Researcher: Which surface of the head-to-tail stopper does this nanobody cover?

Target: MSDELADFYVHTVTVETHQGTNGYGADVLEAPHILTPPDTGCFVERKRRLVRDKAGEQVVSETTVYTYRDAEPLFTVDSVVTIDGVASRVLTVAVSDSGGLELPDHIAVYLT

Starting nanobody: QVQLVETGGGLVQAGGSLRLSCAASGSILGFELMGWFRQAPGKEREFVATIEWSDDSTYYADSVKGRFTISRDNGKNMVYLQMHSLKPEDTAIYYCAALVPRDPKSLILKVYWGQGTQVTVSS

Structure prediction before any mutation:
């Protein structure tokens, strides 16, 4: 796991990856994965941002998690992310912007 | 580009105090986070403290909790590390670092590092 932000990944989160809904409309979540220093980790930012949800509607994200590019598969839309005992849902994930000069080595995960 | 300049390093006896300052310039997009790291001879650079720019949330390495305080000036691009109860083990080059948005329409972050300032704690 390598990216230029790695020194800053000093926070711990737990993610339960959303796999879909079952035939009764209930969420199907994977067992918790823990991202924690020193081997994994993330940077948690408490910052209000407007993002678009999976339906394309503008919604407010209250928290952003920055972490390794390779962790992207853990953070599907509606995955549950727990930080300091408080659970939030993934609204969207930003990976790379075609306007950038180089691909980022990290992702930004926007939470409710 | 962003430039970070550390000041306040020096020689101090064990049990003493120092205050490090970091002046940041060159960012028109602001900061997401600023922090302090340190590197002792023969060791890897290690985390010391960070402060989130949006709400001033702080986080500290266990080895410095209760002895070091990170803070910033509201309205200025200045970050401070107040160090108390210094130990010989705190001897290192201390680096200021910043996470800065690279592109206003994306949240791609870029890391900038200062040149470092030497802190030496004698027994």
């Amino acid at each position: 796991m390598s990216d230029e932000l790695a020194d800053f990944y000093v926070h711990t989160v737990t993610v339960e990856t959303h796999q879909g809904t079952n035939g009764y409309g209930a969420d199907v979540l994977e067992a918790p994965h823990i991202l924690t220093p020193p081997d994994t980790g993330c940077f948690v930012e408490r910052k209000r941002r407007l993002v678009r949800d999976k339906a394309g509607e503008q919604v407010v994200s209250e928290t952003t998690v920055y972490t390794y590019r390779d962790a992207e598969p853990l953070f599907t839309v509606d995955s549950v992310v727990t930080i300091d005992g408080v659970a939030s849902r993934v609204l969207t994930v930003a990976v790379s912007d075609s306007g950038g000069l180089e691909l980022p080595d990290h992702i930004a995960v926007y939470l409710t | 580009q962003v430039q970070l300049v550390e000041t306040g390093g020096g020689l101090v006896q064990a049990g003493g105090s120092l205050r490090l300052s970091c002046a940041a310039s060159g960012s028109i997009l602001g900061f997401e986070l600023m922090g302090w790291f340190r590197q002792a001879p023969g060791k890897e650079r290690e985390f010391v403290a960070t402060i989130e720019w949006s709400d001033d949330s702080t986080y500290y390495a266990d080895s410095v909790k209760g002895r070091f305080t990170i803070s910033r000036d509201n309205g200025k691009n200045m970050v401070y590390l107040q160090m108390h109860s210094l130990k010989p083990e705190d001897t290192a080059i201390y680096y200021c670092a910043a996470l800065v948005p690279r592109d206003p329409k994306s949240l791609i972050l870029k890391v900038y590092w200062g040149q470092g300032t030497q802190v030496t704690v004698s027994s």

Modeller: It covers a hydrophobic patch around target Leu5, Phe8 and Phe43, bordered by charged residues. Binder Leu33 and Leu99 meet both phenylalanines, while CDR2 hydrogen-bonds to the target strand at Arg46. Numbering is sequential along each chain, not an antibody scheme. All structures and binding effects here are computed, not measured.

Researcher: What does Arg102Gly do in CDR3?

Modeller: It is predicted to bind worse. The arginine has no stable target contact and the variant has no reliable pose, so contacts don't explain the loss.

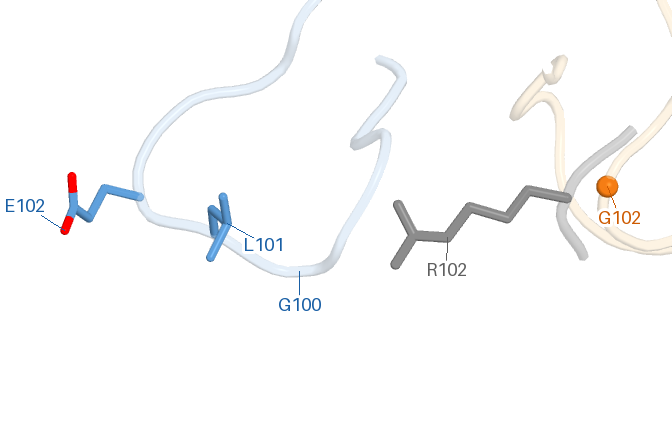
Arg102Gly near target Gly100, Leu101 and Glu102, with the old side chain gray, the new orange and target residues blue. Dashes in these pictures mark polar contacts in a single prediction; a bond that most other predictions lack is treated as absent in the text.

Researcher: And Leu99Gly+Ser106His, in the same loop?

Modeller: Predicted binding is far worse, and the pose is uncertain. Binder Ser106 has no steady partner, but glycine removes the leucine covering target Phe8 and Phe43, probably the costlier change.

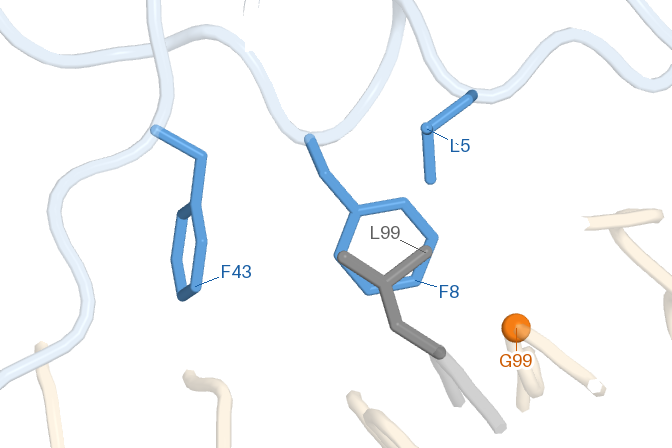
Leu99Gly beside target Leu5, Phe8 and Phe43.

Researcher: What about Leu99Tyr+Leu109Phe?

Modeller: This variant is predicted to bind far worse and cannot be placed confidently. Binder Leu109, also in CDR3, normally rests against target Leu5 and Tyr66. Two added rings may crowd the patch.

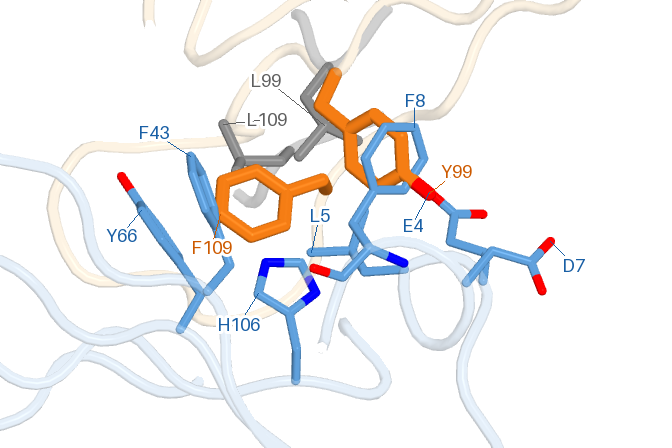
Leu99Tyr+Leu109Phe laid onto the parent's pose, near target Leu5, Phe8, Phe43 and Tyr66.

Researcher: And Leu99Tyr+Leu109Val?

Modeller: It too is predicted to bind far worse, without a dependable pose. The shared tyrosine may fit poorly against the target's phenylalanines, though neither variant isolates it.

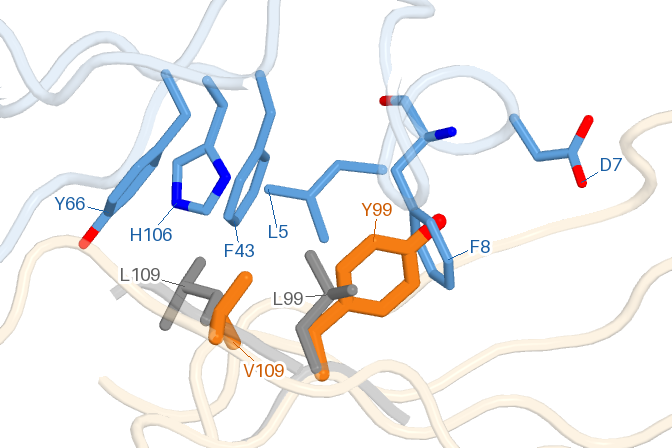
Leu99Tyr+Leu109Val laid onto the parent's pose, near target Phe8, Phe43 and Tyr66.

Researcher: How does Arg102Glu+Asp103Leu fare?

Modeller: Predicted binding is about the same. Neither original CDR3 residue holds the target steadily, and the new glutamate only grazes target Leu103. The parent sequence stays.

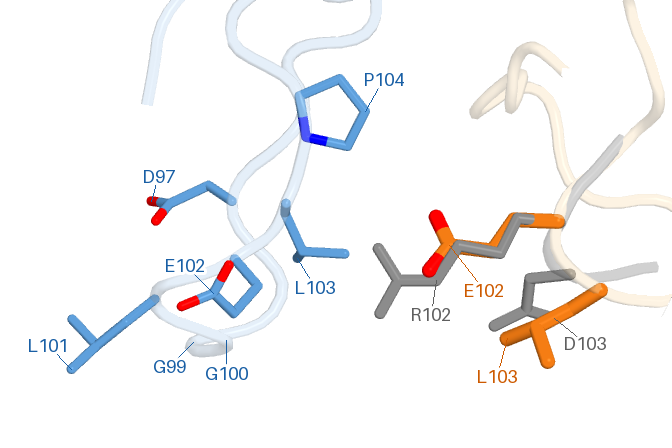
Arg102Glu+Asp103Leu near target Asp97, Leu103 and Pro104.

Researcher: What about Leu109Tyr alone?

Modeller: It is predicted to bind worse. The pose is uncertain, but a larger ring with a polar tip may not fit where leucine meets target Leu5 and Tyr66.

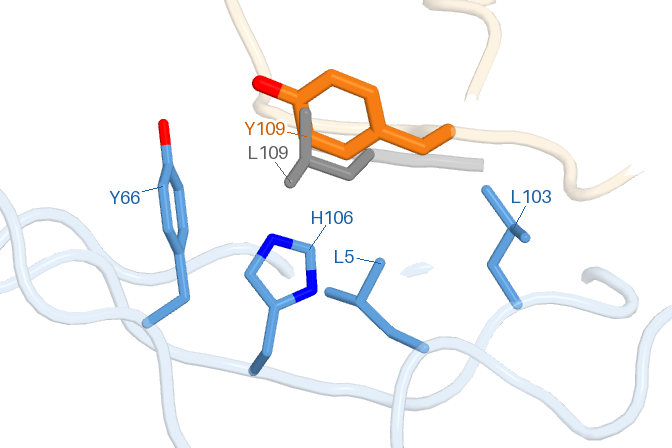
Leu109Tyr beside target Leu5 and Tyr66.

Researcher: And Glu32Ala+Lys110Asn?

Modeller: Predicted binding hardly moves, so neither change is kept. In CDR1, Glu32 forms salt bridges with target Lys47 and Arg49 but sits near target Glu45, a like charge. Alanine gives up both attraction and repulsion, perhaps an even trade, and touches target Phe43. Binder position 110 loses only a glancing contact with target Glu4.

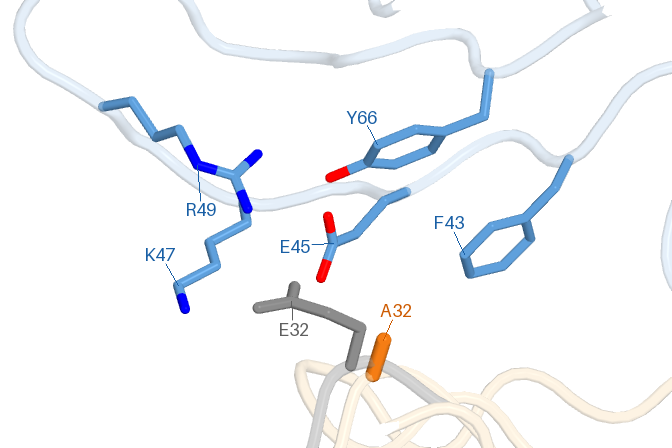
Glu32Ala among target Phe43, Glu45, Lys47 and Arg49.

Researcher: What does Ile108Asn+Lys110Asn do?

Modeller: It is predicted to bind worse, with no trustworthy pose. Ile108 in CDR3 only brushes target Asp97 and His106. Since Lys110Asn also appears in a neutral variant, losing the hydrophobic isoleucine is the likelier cause.

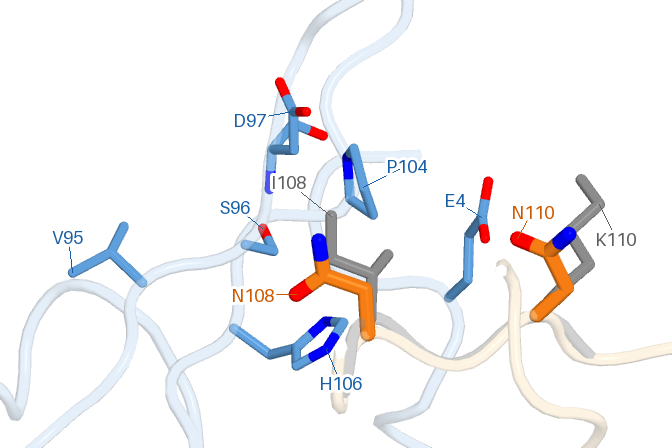
Ile108Asn+Lys110Asn near target Glu4, Asp97 and His106.

Researcher: And Glu32Ala+Glu52Gln+Ile108Leu?

Modeller: This is predicted to bind far better and becomes the parent sequence. In CDR2, Gln52 keeps glutamate's hydrogen bond to the backbone of target Arg46, adds one to that of Val44, and joins binder Ala32 against target Phe43. An amide can both donate and accept hydrogen bonds, which may suit exposed backbone. Binder Leu108 settles against target Ser96, Asp97, Pro104 and His106 through Ala108. Glu32Ala also occurs in a neutral variant, which points toward the other two changes without separating them.

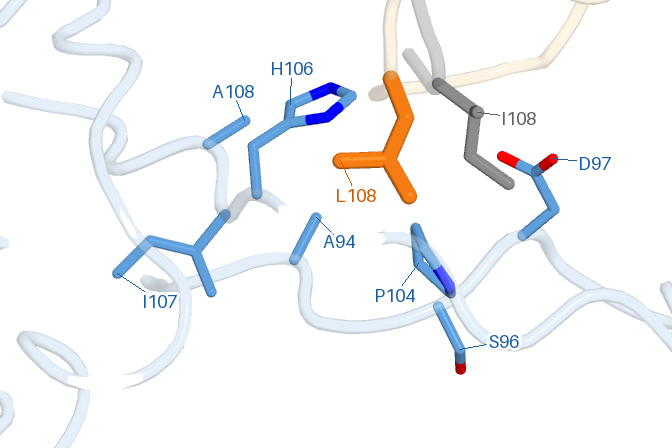
Ile108Leu beside target Ser96, Asp97, Pro104 and His106.

Researcher: What about Leu33Val+Pro101Tyr?

Modeller: The pair is predicted to bind better, and both carry forward. Val33 in CDR1 retains contact with target Phe8 and Phe43. In CDR3, where proline has no steady partner, Tyr101 hydrogen-bonds to target Glu45, Lys47 and Arg49. That reach plausibly helps, though its effect isn't isolated.

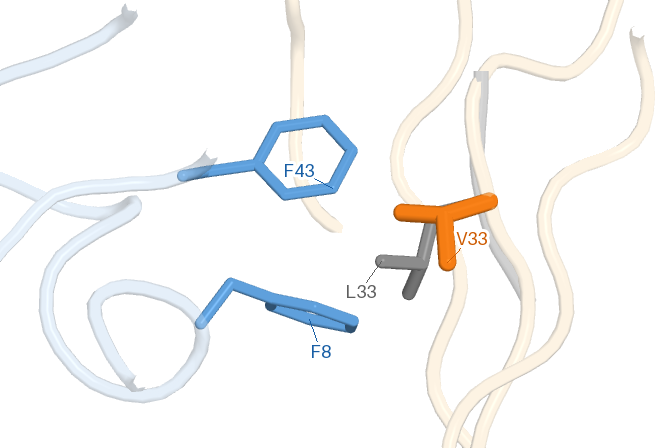
Leu33Val beside target Phe8 and Phe43.

Researcher: How does Tyr59Ser+Leu99Ile+Arg102His fare?

Modeller: It is predicted to bind about as well as the parent sequence, which stays. Binder Ile99 still covers target Phe8 and Phe43 and reaches Leu5. Ser59 in CDR2 trades packing against target Val10 and His11 for a hydrogen bond to His11. Binder His102 loses the arginine's current bonds to target Glu4 and Ser96. Gains and losses may cancel.

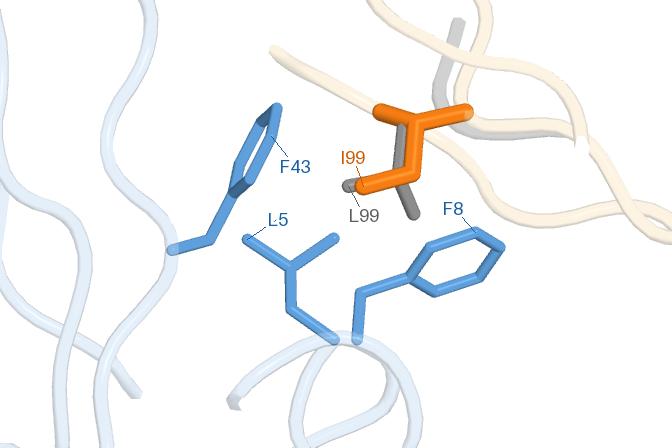
Leu99Ile beside target Leu5, Phe8 and Phe43.

Researcher: And Ala32His+Ser54Ile?

Modeller: Predicted binding is far worse. Histidine engages target Phe43 and Glu45 more closely than alanine, but isoleucine in CDR2 loses serine's hydrogen bond to the target Arg46 backbone and its contact with Lys47. The salt bridge from binder Lys110 to target Glu4 also goes. Losing the small hydroxyl side chain may be costly, though histidine could contribute.

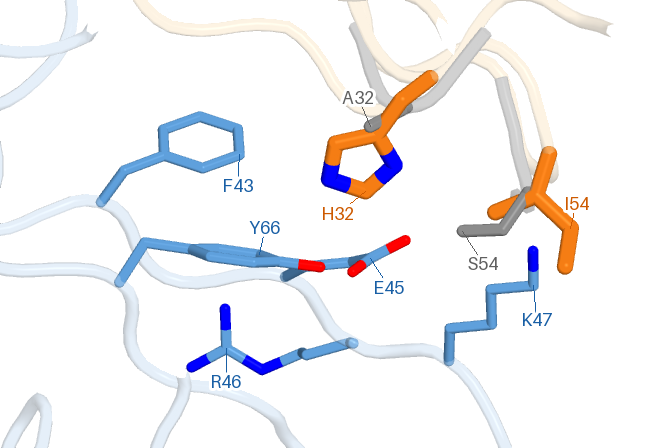
Ala32His+Ser54Ile near target Phe43, Glu45, Arg46 and Lys47.

Researcher: What does Gln52Phe+Lys110Phe do?

Modeller: It is predicted to bind worse. Binder Phe52 lies against target His11 and Phe43 through Glu45 but loses glutamine's hydrogen bonds, while binder Phe110 forfeits the salt bridge to target Glu4. Extra packing apparently doesn't repay those polar contacts.

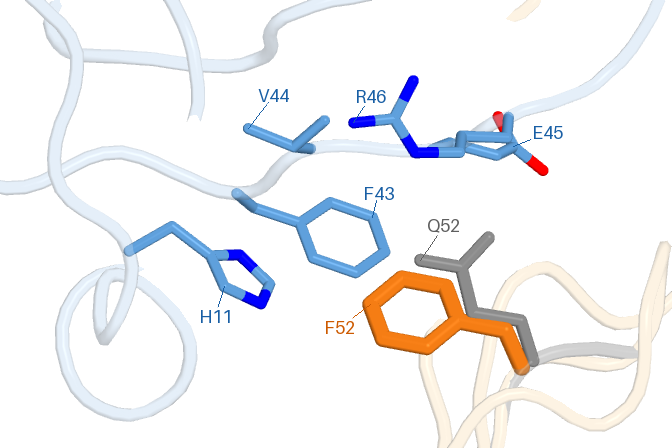
Gln52Phe beside target His11, Phe43, Val44 and Arg46.

Researcher: What about Leu109Tyr on this parent sequence?

Modeller: Again it is predicted to bind worse. Leucine touches target Leu5, Phe43 and Tyr66, whereas tyrosine finds no lasting contact, consistent with a poor fit.

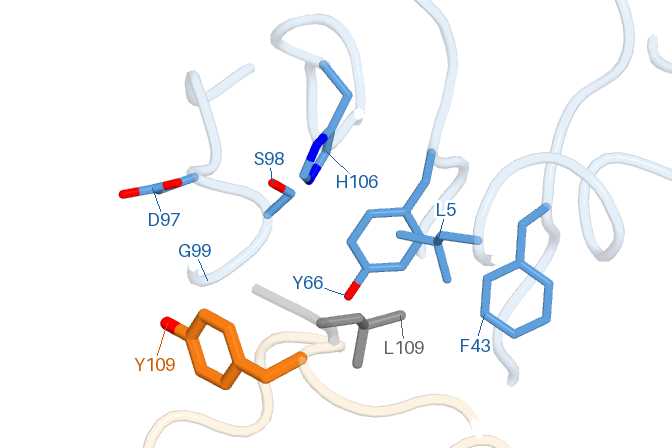
Leu109Tyr near target Leu5, Phe43 and Tyr66.

Researcher: And Ala98Gly+Leu109Asp+Lys110Arg?

Modeller: Predicted binding is essentially unchanged, and none is kept. Binder position 98 skims target Phe8 either way, Asp109 loses the leucine's packing, and Arg110 loses the salt bridge. However, binder Leu108 now meets target Phe43 and Tyr66, possibly standing in for its neighbor.

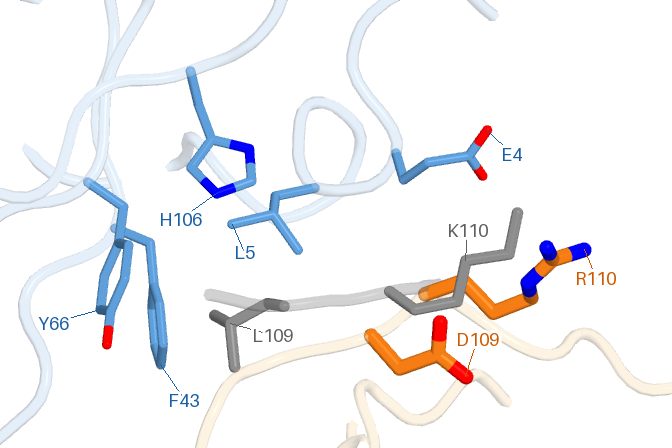
Leu109Asp+Lys110Arg near target Glu4, Leu5, Phe43 and Tyr66.

Researcher: How does Ser106Asn fare?

Modeller: It is predicted to bind better and is kept. Serine has no steady contact, while asparagine rests against target Lys47 and hydrogen-bonds through its backbone to target Arg49. Binder Arg102 gains a salt bridge to target Asp97, and binder Tyr101 swaps its hydrogen bond to target Lys47 for packing, so the benefit may involve CDR3 resettling.

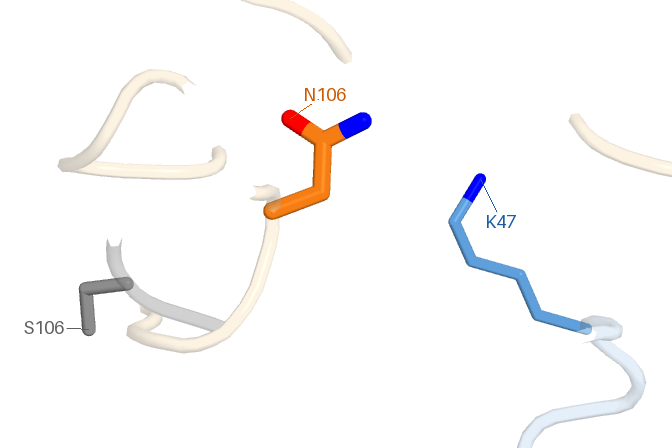
Ser106Asn beside target Lys47, with the old binder laid onto the new pose.

Researcher: Which design comes out best overall?

Modeller: Glu32Ala+Leu33Val+Glu52Gln+Pro101Tyr+Ser106Asn+Ile108Leu is predicted to bind far better than the start, with a confidently modelled interface.

Its sequence is: QVQLVETGGGLVQAGGSLRLSCAASGSILGFAVMGWFRQAPGKEREFVATIQWSDDSTYYADSVKGRFTISRDNGKNMVYLQMHSLKPEDTAIYYCAALVYRDPKNLLLKVYWGQGTQVTVSS

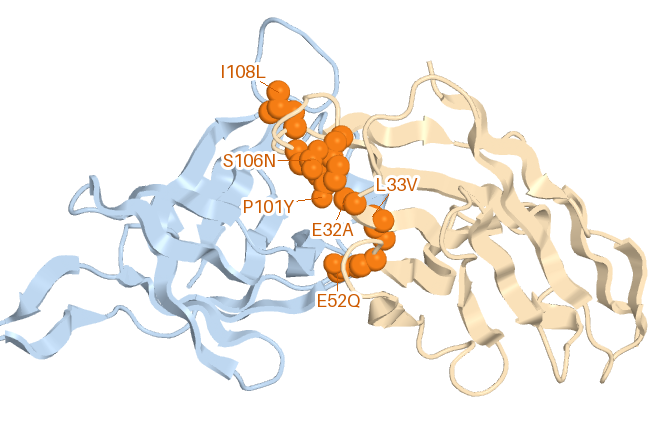
The final complex, with the target pale blue, the binder pale orange and side chains differing from the start as orange spheres.

Researcher: What does this target want from a binder?

Modeller: The predictions favor aliphatic side chains at binder positions 33, 99 and 109, covering target Leu5, Phe8, Phe43 and Tyr66. Leucine at binder 108 accompanies the large gain, though it is not among the final design's main contacts. Framework Phe37, Arg45 and Trp113 surround target Asp7 but are never varied.

Along the target strand from Val44 to Arg49, the predictions favor uncharged hydrogen-bonding partners: binder Gln52, Ser54, Tyr101 and Asn106, with a small residue at 32. Binder Arg102 and Lys110 pair with target acids, though some replacements are tolerated.

They disfavor glycine at binder 102 and tyrosine at 109. On the weaker evidence of combined changes, they also disfavor glycine or tyrosine at 99, asparagine at 108, and hydrophobic replacements at 52 or 54 that sacrifice hydrogen bonds to the target's backbone.